Side-chain swaps in a minibinder for a STAS/SEC14 domain-containing protein

The target is a STAS/SEC14 domain-containing protein from Reyranella sp.

Target sequence: MPLHWTVDSKERLVITIADGDITRDEAESYIAAVNGAGTHTYRKLFDGSRGDTRMTSEDMLALGVQIRKWQAAGGSNPGPIAVVVPPDKAELLSRVLGILATADRPMRVFSESEPARRWIDSLPK

Starting binder sequence: MSEEEREIEELARLLFQAFFILILAFSDLSPDSFRKVMKRFFSSEEVKEFRKKMKRFGFSDDFFDEFIEEFAQ

Computed backbone of the complex, before any changes:
């Protein structure tokens, strides 16, 4: 499955791995599930280093409509997030995503999963 | 395809991938927080410079306005 995620309620940690071609249906299912899991304040590791998508712009807009439906009861105080990006794209993605690091939650961008996991493990549960 | 067109297409794929990662990674935010994140993405110097480059070489950038309407408003 190209989009795999796990919840560890003891460690208050969500790990998501995107590996391969992620379809619109897979993205919608993931977003619905993660918003229903009650993990808003958990630490999160999103590893998208090997993930990609063939979604068109039209698919992406349709996904946005669905996201609004699932986010209607969103919580406050989102937990910190580590984002792992493809290494060959890390410079641009780090600049773009790093602009967002001061918006609402602690955030760091990594090009490798091991340092990302170490950073997340160092943060309060 | 010219070298310039190839460079524009490569940057478009990169920005689309960045946007896709944002959608998945940040979909757990409240609607207001998600909108703020998306506003910052579409207002970034990287997106602004890419839109300028597209216009300079005669490419349409109208899909950015559609994305801003859906994700950032």
């Amino acid at each position: 499955m190209p989009l795999h995620w796990t919840v560890d309620s003891k460690e208050r940690l969500v790990i998501t791995i995107a590996d391969g071609d992620i379809t619109r249906d897979e993205a919608e299912s993931y977003i619905a599930a993660v918003n229903g899991a009650g993990t808003h304040t958990y630490r999160k590791l999103f590893d998208g280093s090997r993930g990609d998508t063939r979604m068109t712009s039209e698919d992406m807009l349709a996904l946005g409509v669905q996201i609004r439906k699932w986010q209607a009861a969103g919580g406050s105080n989102p937990g910190p997030i580590a984002v792992v990006v493809p290494p060959d794209k890390a410079e641009l993605l780090s600049r773009v995503l790093g602009i967002l690091a001061t918006a609402d939650r602690p955030m760091r961008v990594f090009s490798e999963s091991e340092p990302a996991r170490r950073w997340i493990d160092s943060l309060p549960k | 395809m010219s070298e310039e067109e190839r460079e524009i297409e490569e940057l478009a794929r990169l920005l689309f991938q960045a946007f896709f990662i944002l959608i998945l990674a940040f979909s757990d935010l409240s609607p207001d927080s998600f909108r703020k994140v998306m506003k910052r993405f579409f207002s970034s110097e990287e997106v602004k410079e890419f839109r300028k480059k597209m216009k300079r070489f005669g490419f349409s950038d109208d899909f950015f306005d559609e994305f801003i309407e859906e994700f950032a408003q």

All structures here are computed rather than measured, and every verdict on binding is a prediction drawn from a modeled interface.

Problem: The parent sequence, meaning the best binder so far, is initially the starting one. How does its mutant L24→F + D28→T + F71→Q compare?

Solution: It comes out far behind in the prediction, with no reliable pose. In the parent, helix 1's L24 rests against target A27, Y30, I31 and F46, loop residue D28 forms salt bridges with target K44 and R105, and helix 4's F71 covers target M60, L61 and G64. Added bulk, lost charge or lost hydrophobic surface could each be responsible.

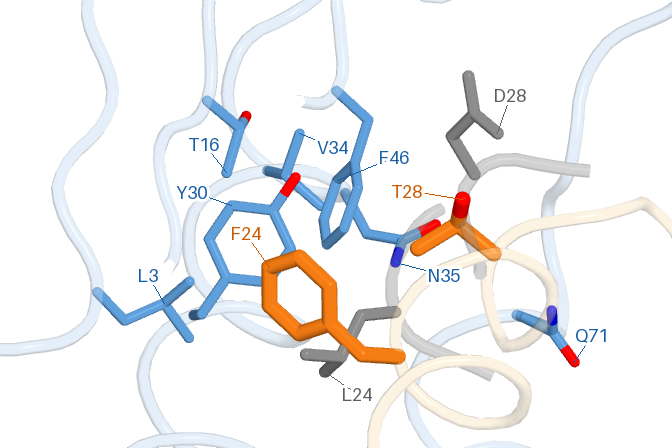
L24→F + D28→T overlaid on the parent's pose near target Y30, V34 and F46, with old side chains gray, new ones orange and target residues blue. Dashes in these pictures mark polar contacts in a single prediction; only those that persist from model to model count as bonds in the text.

Problem: What follows from P31→I + F34→Q in helix 2, with F67→V in helix 4?

Solution: The combination is expected to hurt. Binder P31 packs against target Q71, and F34 against target I67 and Q71, but their replacements only graze the surface. V67 keeps target L61 while losing S57 and M60. Thinner packing is a plausible cause.

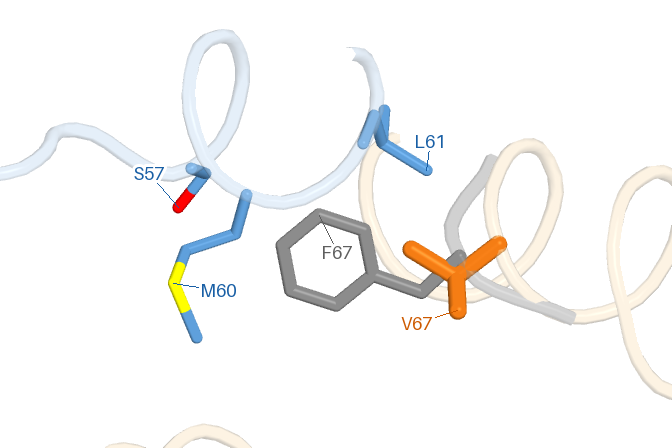
F67→V beside target S57, M60 and L61.

Problem: How does A18→S + K36→Q + E70→M, spread over helices 1, 2 and 4, fare?

Solution: This mutant comes out ahead in the prediction and becomes the parent sequence. Binder Q36 settles against target L100, where lysine had no steady partner. M70 trades a salt bridge to target R68 for packing on V65, while S18, like alanine, makes only glancing contact. Extra nonpolar contact may help, but no swap can be credited alone.

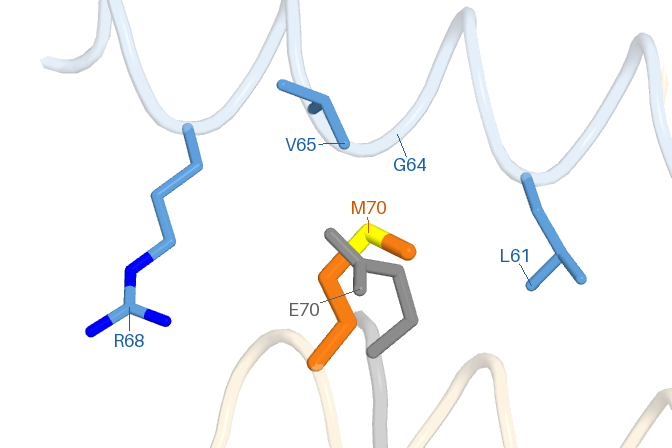
E70→M with target L61, G64, V65 and R68.

Problem: What does L14→W do in helix 1?

Solution: It is predicted to be helpful and is carried forward. Leucine lies against target D88 and K89. Tryptophan keeps both, reaches target L92 and hydrogen-bonds to D88. A broad ring with an NH donor seems well suited to this partly charged, partly hydrophobic patch.

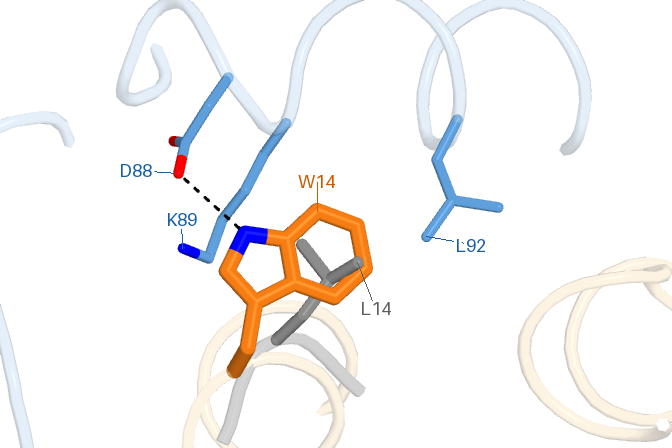
L14→W next to target D88, K89 and L92.

Problem: Where does Q17→Y + M70→W + F71→L land?

Solution: It falls far behind in the prediction. In helix 1, Y17 gives up glutamine's hydrogen bond to target K89 but adds one to the backbone of target G48. In helix 4, W70 loses target L61, and L71 only brushes target R68, whereas phenylalanine packed against G64, I67 and R68. The losses along helix 4 may outweigh any gain.

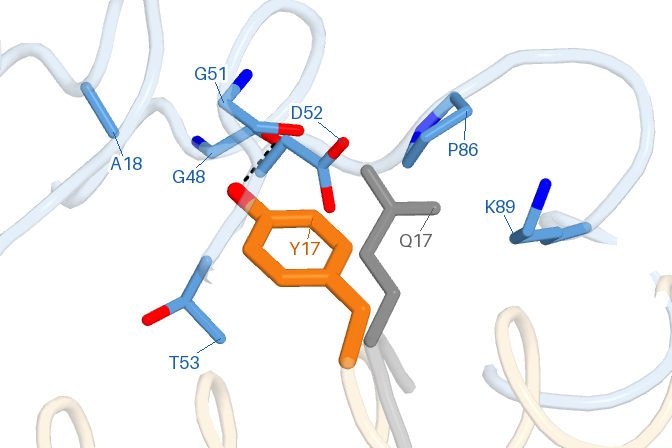
Q17→Y among target G48, G51, D52 and K89.

Problem: How does the binder respond to I23→V + L29→T + E46→A?

Solution: The set is predicted to be harmless but no better, so the parent stays. In helix 1, V23 keeps target M60 and loses L63. Loop residue T29 exchanges packing on target M107 for a hydrogen bond to R105, and helix 3's A46 loses the salt bridge to target R95. These contacts may be dispensable, or gains may offset losses.

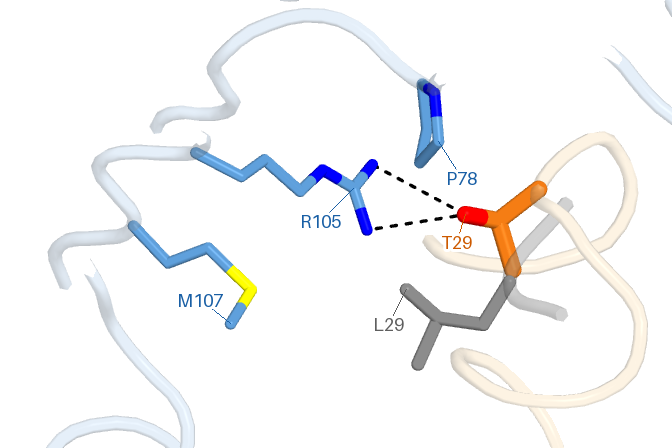
L29→T near target P78, R105 and M107.

Problem: What is the effect of S27→H, in the loop after helix 1?

Solution: The prediction is about level, and serine stays. Histidine packs against target I31 and I67 as serine does, though the backbone hydrogen bond to target N35 is no longer evident. There appears to be room for a ring, with little reward.

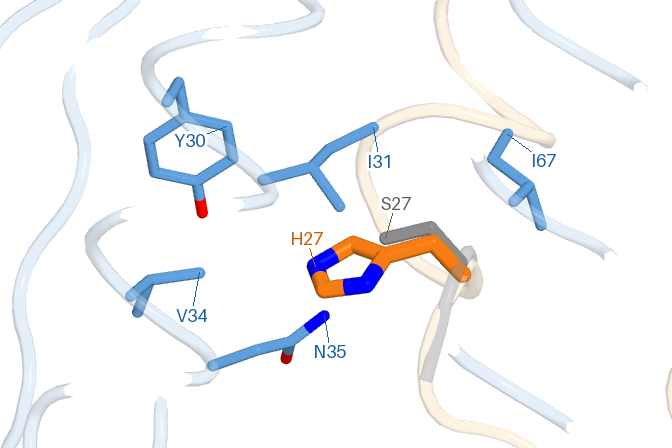
S27→H beside target I31, N35 and I67.

Problem: What happens with L22→F + L24→W + D28→Y, in helix 1 and the following loop?

Solution: These swaps are expected to hurt badly, and no dependable complex emerges. Binder L22 normally meets target L93 and V96, L24 fits against target Y30 and F46, and D28 pairs with target K44 and R105. The larger rings may crowd this region, and tyrosine also removes the complementary charge.

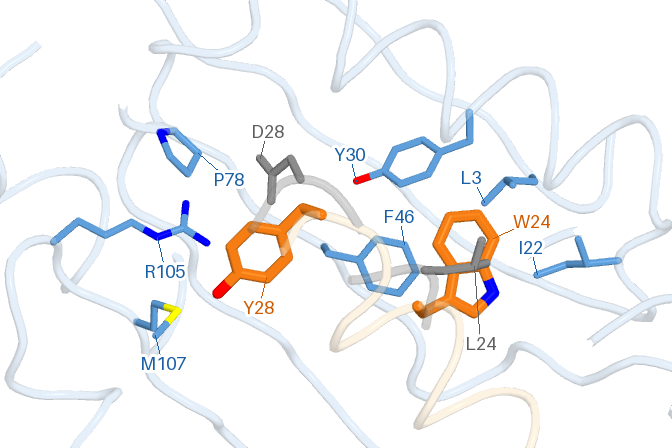
L24→W + D28→Y overlaid on the parent's pose near target Y30, F46, P78 and R105.

Problem: How does L24→V fare on its own?

Solution: It is predicted to be harmless, without displacing the parent. Valine retains target Y30 and F46 but loses A27 and I31, while binder F20 picks up target A27 and L63. That neighbor may compensate for the shorter side chain.

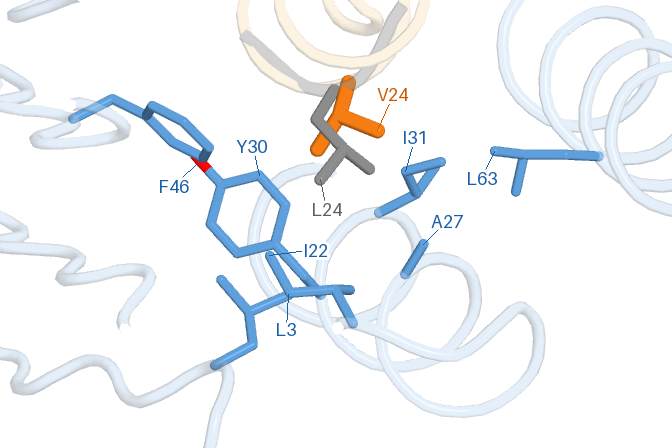
L24→V among target A27, Y30, I31 and F46.

Problem: What about L24→P at the same site?

Solution: Proline is predicted to be very harmful, leaving no trustworthy pose. Since valine is tolerated, reduced packing against target A27 and I31 is an unlikely explanation by itself. Proline lacks the backbone NH that a helix needs, so it probably distorts the end of helix 1.

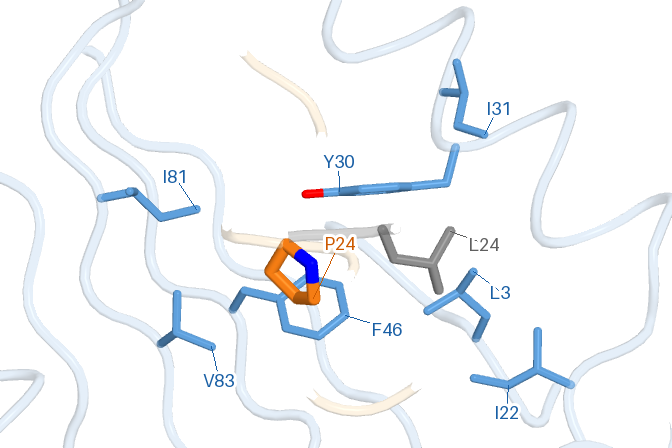
L24→P overlaid on the parent's pose near target Y30, I31 and F46.

Problem: How does F20→I + L22→E + Q36→T compare with the parent?

Solution: It comes out far behind in the prediction and cannot be placed with confidence. Binder F20 ordinarily contacts target I22, T53, M55 and M60, and Q36 touches target L100. Putting a charge where L22 meets hydrophobic target L93 and V96 is a likely liability, though the swaps are not separated.

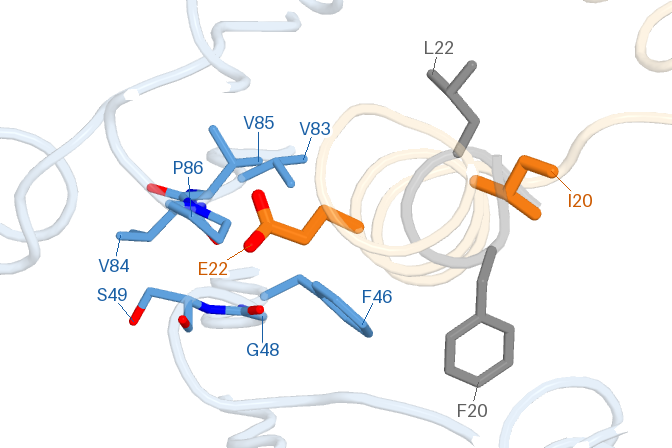
F20→I + L22→E overlaid on the parent's pose near target F46, G48, V83 and V85.

Problem: What does the loop swap S27→Y do?

Solution: It is expected to make little difference and is not kept. Tyrosine still packs against target I31 and I67, with the backbone hydrogen bond going to target Q71 instead of N35. Together with histidine, this suggests a permissive position.

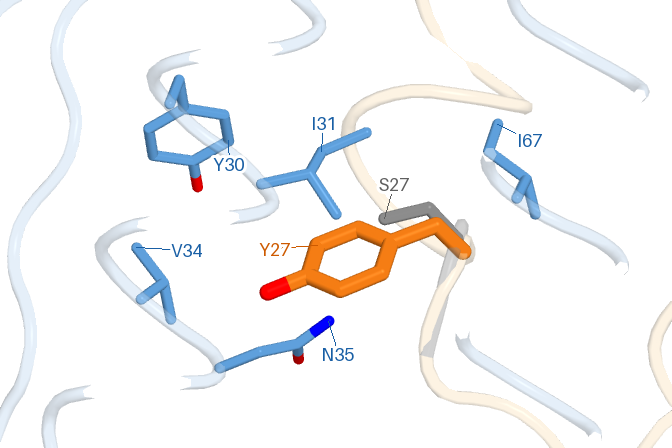
S27→Y beside target I31, N35 and I67.

Problem: How does Q17→D in helix 1 turn out?

Solution: The mutant is roughly even in the prediction, so the parent stands. Aspartate loses glutamine's hydrogen bonds to target K89 and the G51 backbone, and sits near the like-charged target D52. These contacts look worse and do not explain the tie, though glutamine's bonds may contribute little.

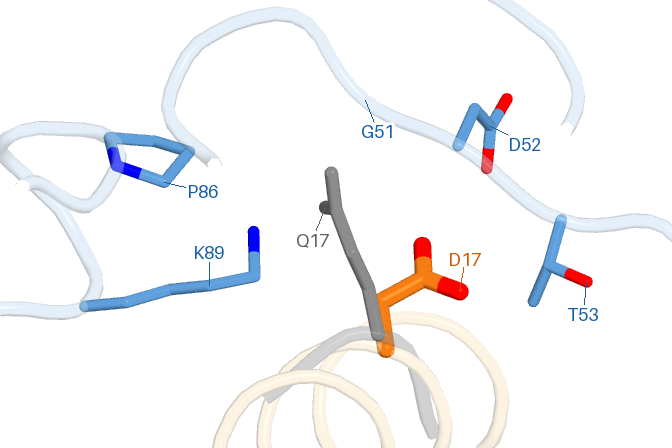
Q17→D near target G51, D52 and K89.

Problem: What comes of L22→F + D28→E + L29→D?

Solution: The trio is predicted to be very harmful, and its pose is unresolved. Binder E28 keeps the charge that pairs with target K44 and R105 but changes its reach. D29 puts a charge where leucine met target M107, and F22 adds bulk where leucine met target L93 and V96. Any of these might spoil the fit.

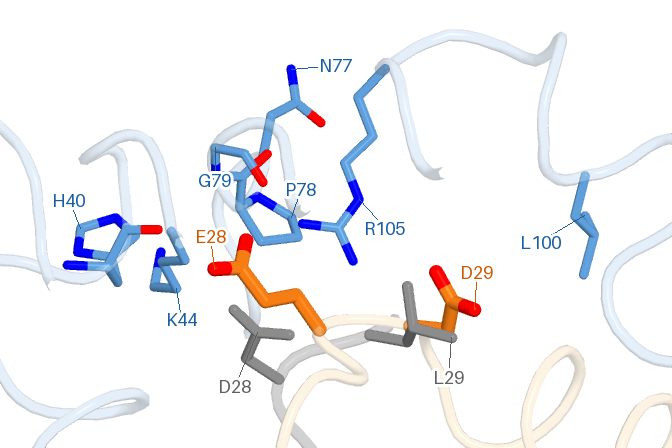
D28→E + L29→D overlaid on the parent's pose near target K44, P78 and R105.

Problem: How does L29→K + Q36→K + S44→D, in helix 2 and its flanking loops, perform?

Solution: It is expected to hurt greatly, with no credible binding pose. Binder S44 only skims target L92 and R95, and lysine at 36, near target L100, was present in the starting design. Suspicion therefore falls on K29, which replaces packing on target M107 with a positive charge near R105, but this remains an inference.

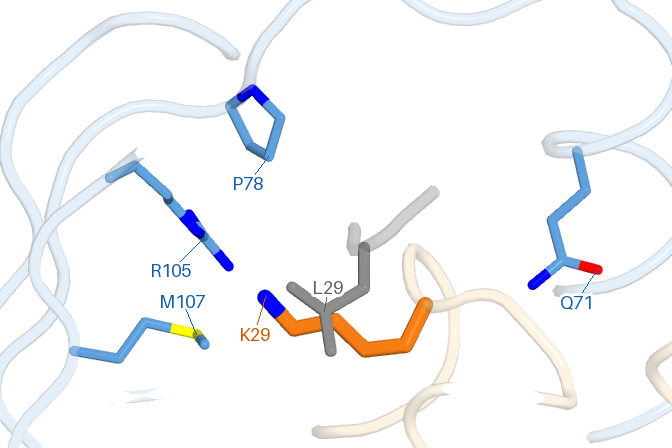
L29→K overlaid on the parent's pose near target P78, R105 and M107.

Problem: What is the result of F26→Q + M70→V + F71→E?

Solution: The prediction puts it far behind, without a reliable pose. At the end of helix 1, F26 lies against target I81, V83, L97 and M107, a hydrophobic cluster that should suit glutamine poorly. In helix 4, the swaps shorten M70, which lies along target L61 and V65, and put a charge where F71 meets target G64 and I67. Both regions may suffer.

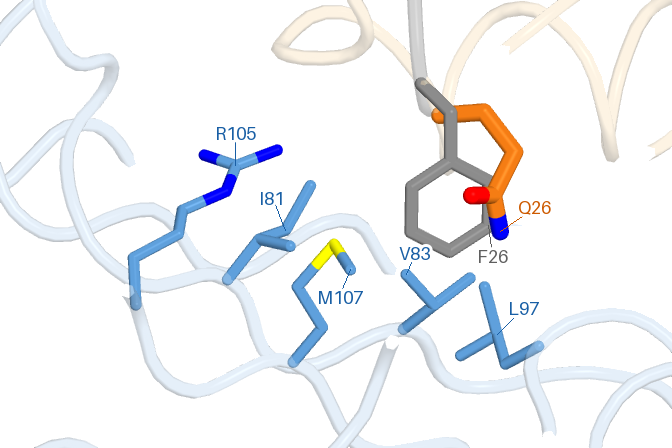
F26→Q overlaid on the parent's pose near target I81, V83, L97 and M107.

Problem: What does Q73→N do at the binder's C-terminus?

Solution: The swap is expected to help, and the mutant becomes the parent sequence. Glutamine has no steady target contact, whereas N73 hydrogen-bonds through its backbone to target R68. Binder L29 also gains packing on target R105. The benefit may come from a small shift in pose, since the new side chain shows no contact of its own.

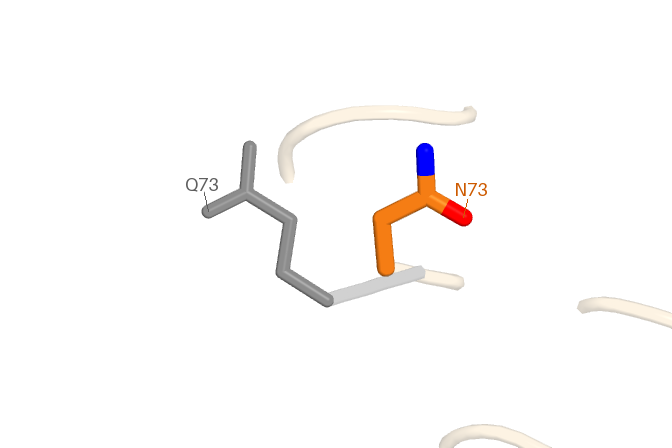
Q73→N, with no target residue near enough to be drawn.

Problem: How does E46→D + F63→S + F71→K, in helices 3 and 4, compare?

Solution: It is predicted to be very harmful. Binder D46 loses the salt bridge to target R95, though an earlier mutant tolerates that loss. Position 63 only grazes target S57 either way, but serine could weaken the binder's own core. K71 abandons phenylalanine's packing on target M60 and G64, a plausible source of the decline.

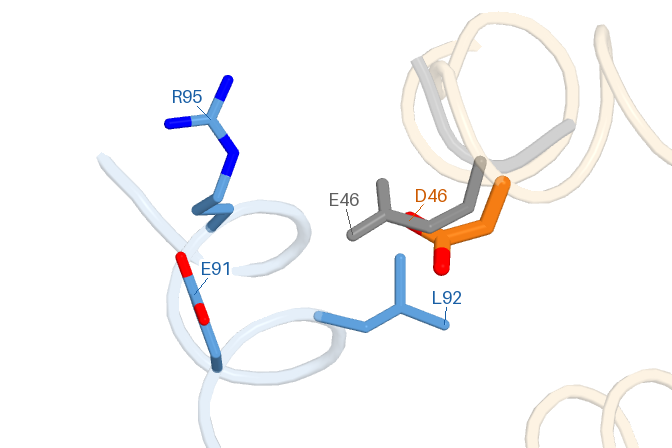
E46→D near target E91, L92 and R95.

Problem: What follows from Q17→W + F20→L + M70→E?

Solution: This mutant comes out ahead in the prediction and is carried forward. Binder W17 loses glutamine's hydrogen bond to target K89 but packs against target A18, I22, F46, G48, G51, D52 and K89, and hydrogen-bonds to the G48 and G51 backbones. L20 keeps target I22, T53, M55 and M60 while losing A27, and its smaller size may make room for tryptophan. E70 restores the salt bridge to target R68. Tryptophan's broad fit is an appealing explanation, but it is never tested alone.

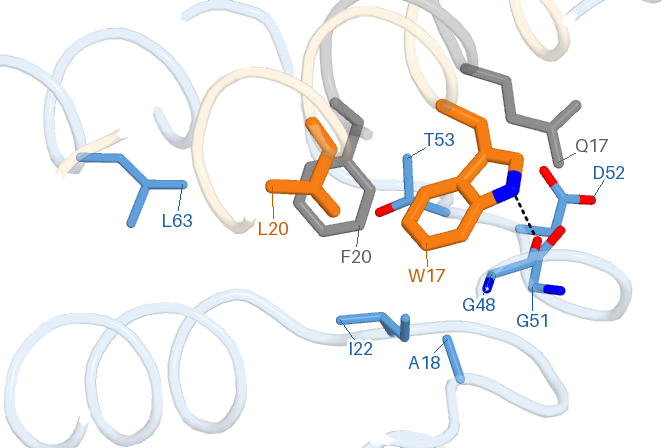
Q17→W + F20→L among target A18, I22, G48, G51 and D52.

That mutant is the best design overall, coming out far ahead of the start in the prediction, with a confidently modeled interface. It carries L14→W + Q17→W + A18→S + F20→L + K36→Q + Q73→N, with position 70 back at glutamate.

Final binder sequence: MSEEEREIEELARWLFWSFLILILAFSDLSPDSFRQVMKRFFSSEEVKEFRKKMKRFGFSDDFFDEFIEEFAN

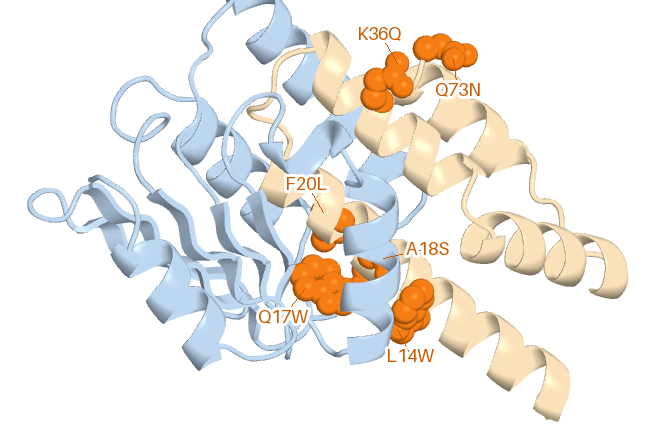
The whole final complex, with the target pale blue, the binder pale orange and side chains that differ from the start as orange spheres.

Against this target, the predictions favor a hydrophobic helix 1 with rings in particular places. Tryptophan suits binder position 14, beside target D88, K89 and L92, and appears to suit 17, paired with leucine at 20, where it can reach the target's glycine backbones. Position 24 takes leucine or valine against target Y30 and F46. The favored designs also keep binder L22 and F26 on the target's hydrophobic surface, D28 by target K44 and R105, F34 on target I67, and F67 and F71 along target M60, L61 and G64. Asparagine is preferred to glutamine at binder position 73, while 27 accepts serine or a ring, and 70 can be glutamate or methionine.

The clearest thing to avoid is proline at binder position 24. The predictions also disfavor mutants with rings at 22 or 24, charges at 22 or 29, or replacements for F26, D28 or F71, although those warnings all come from combined swaps and cannot be pinned on a single residue.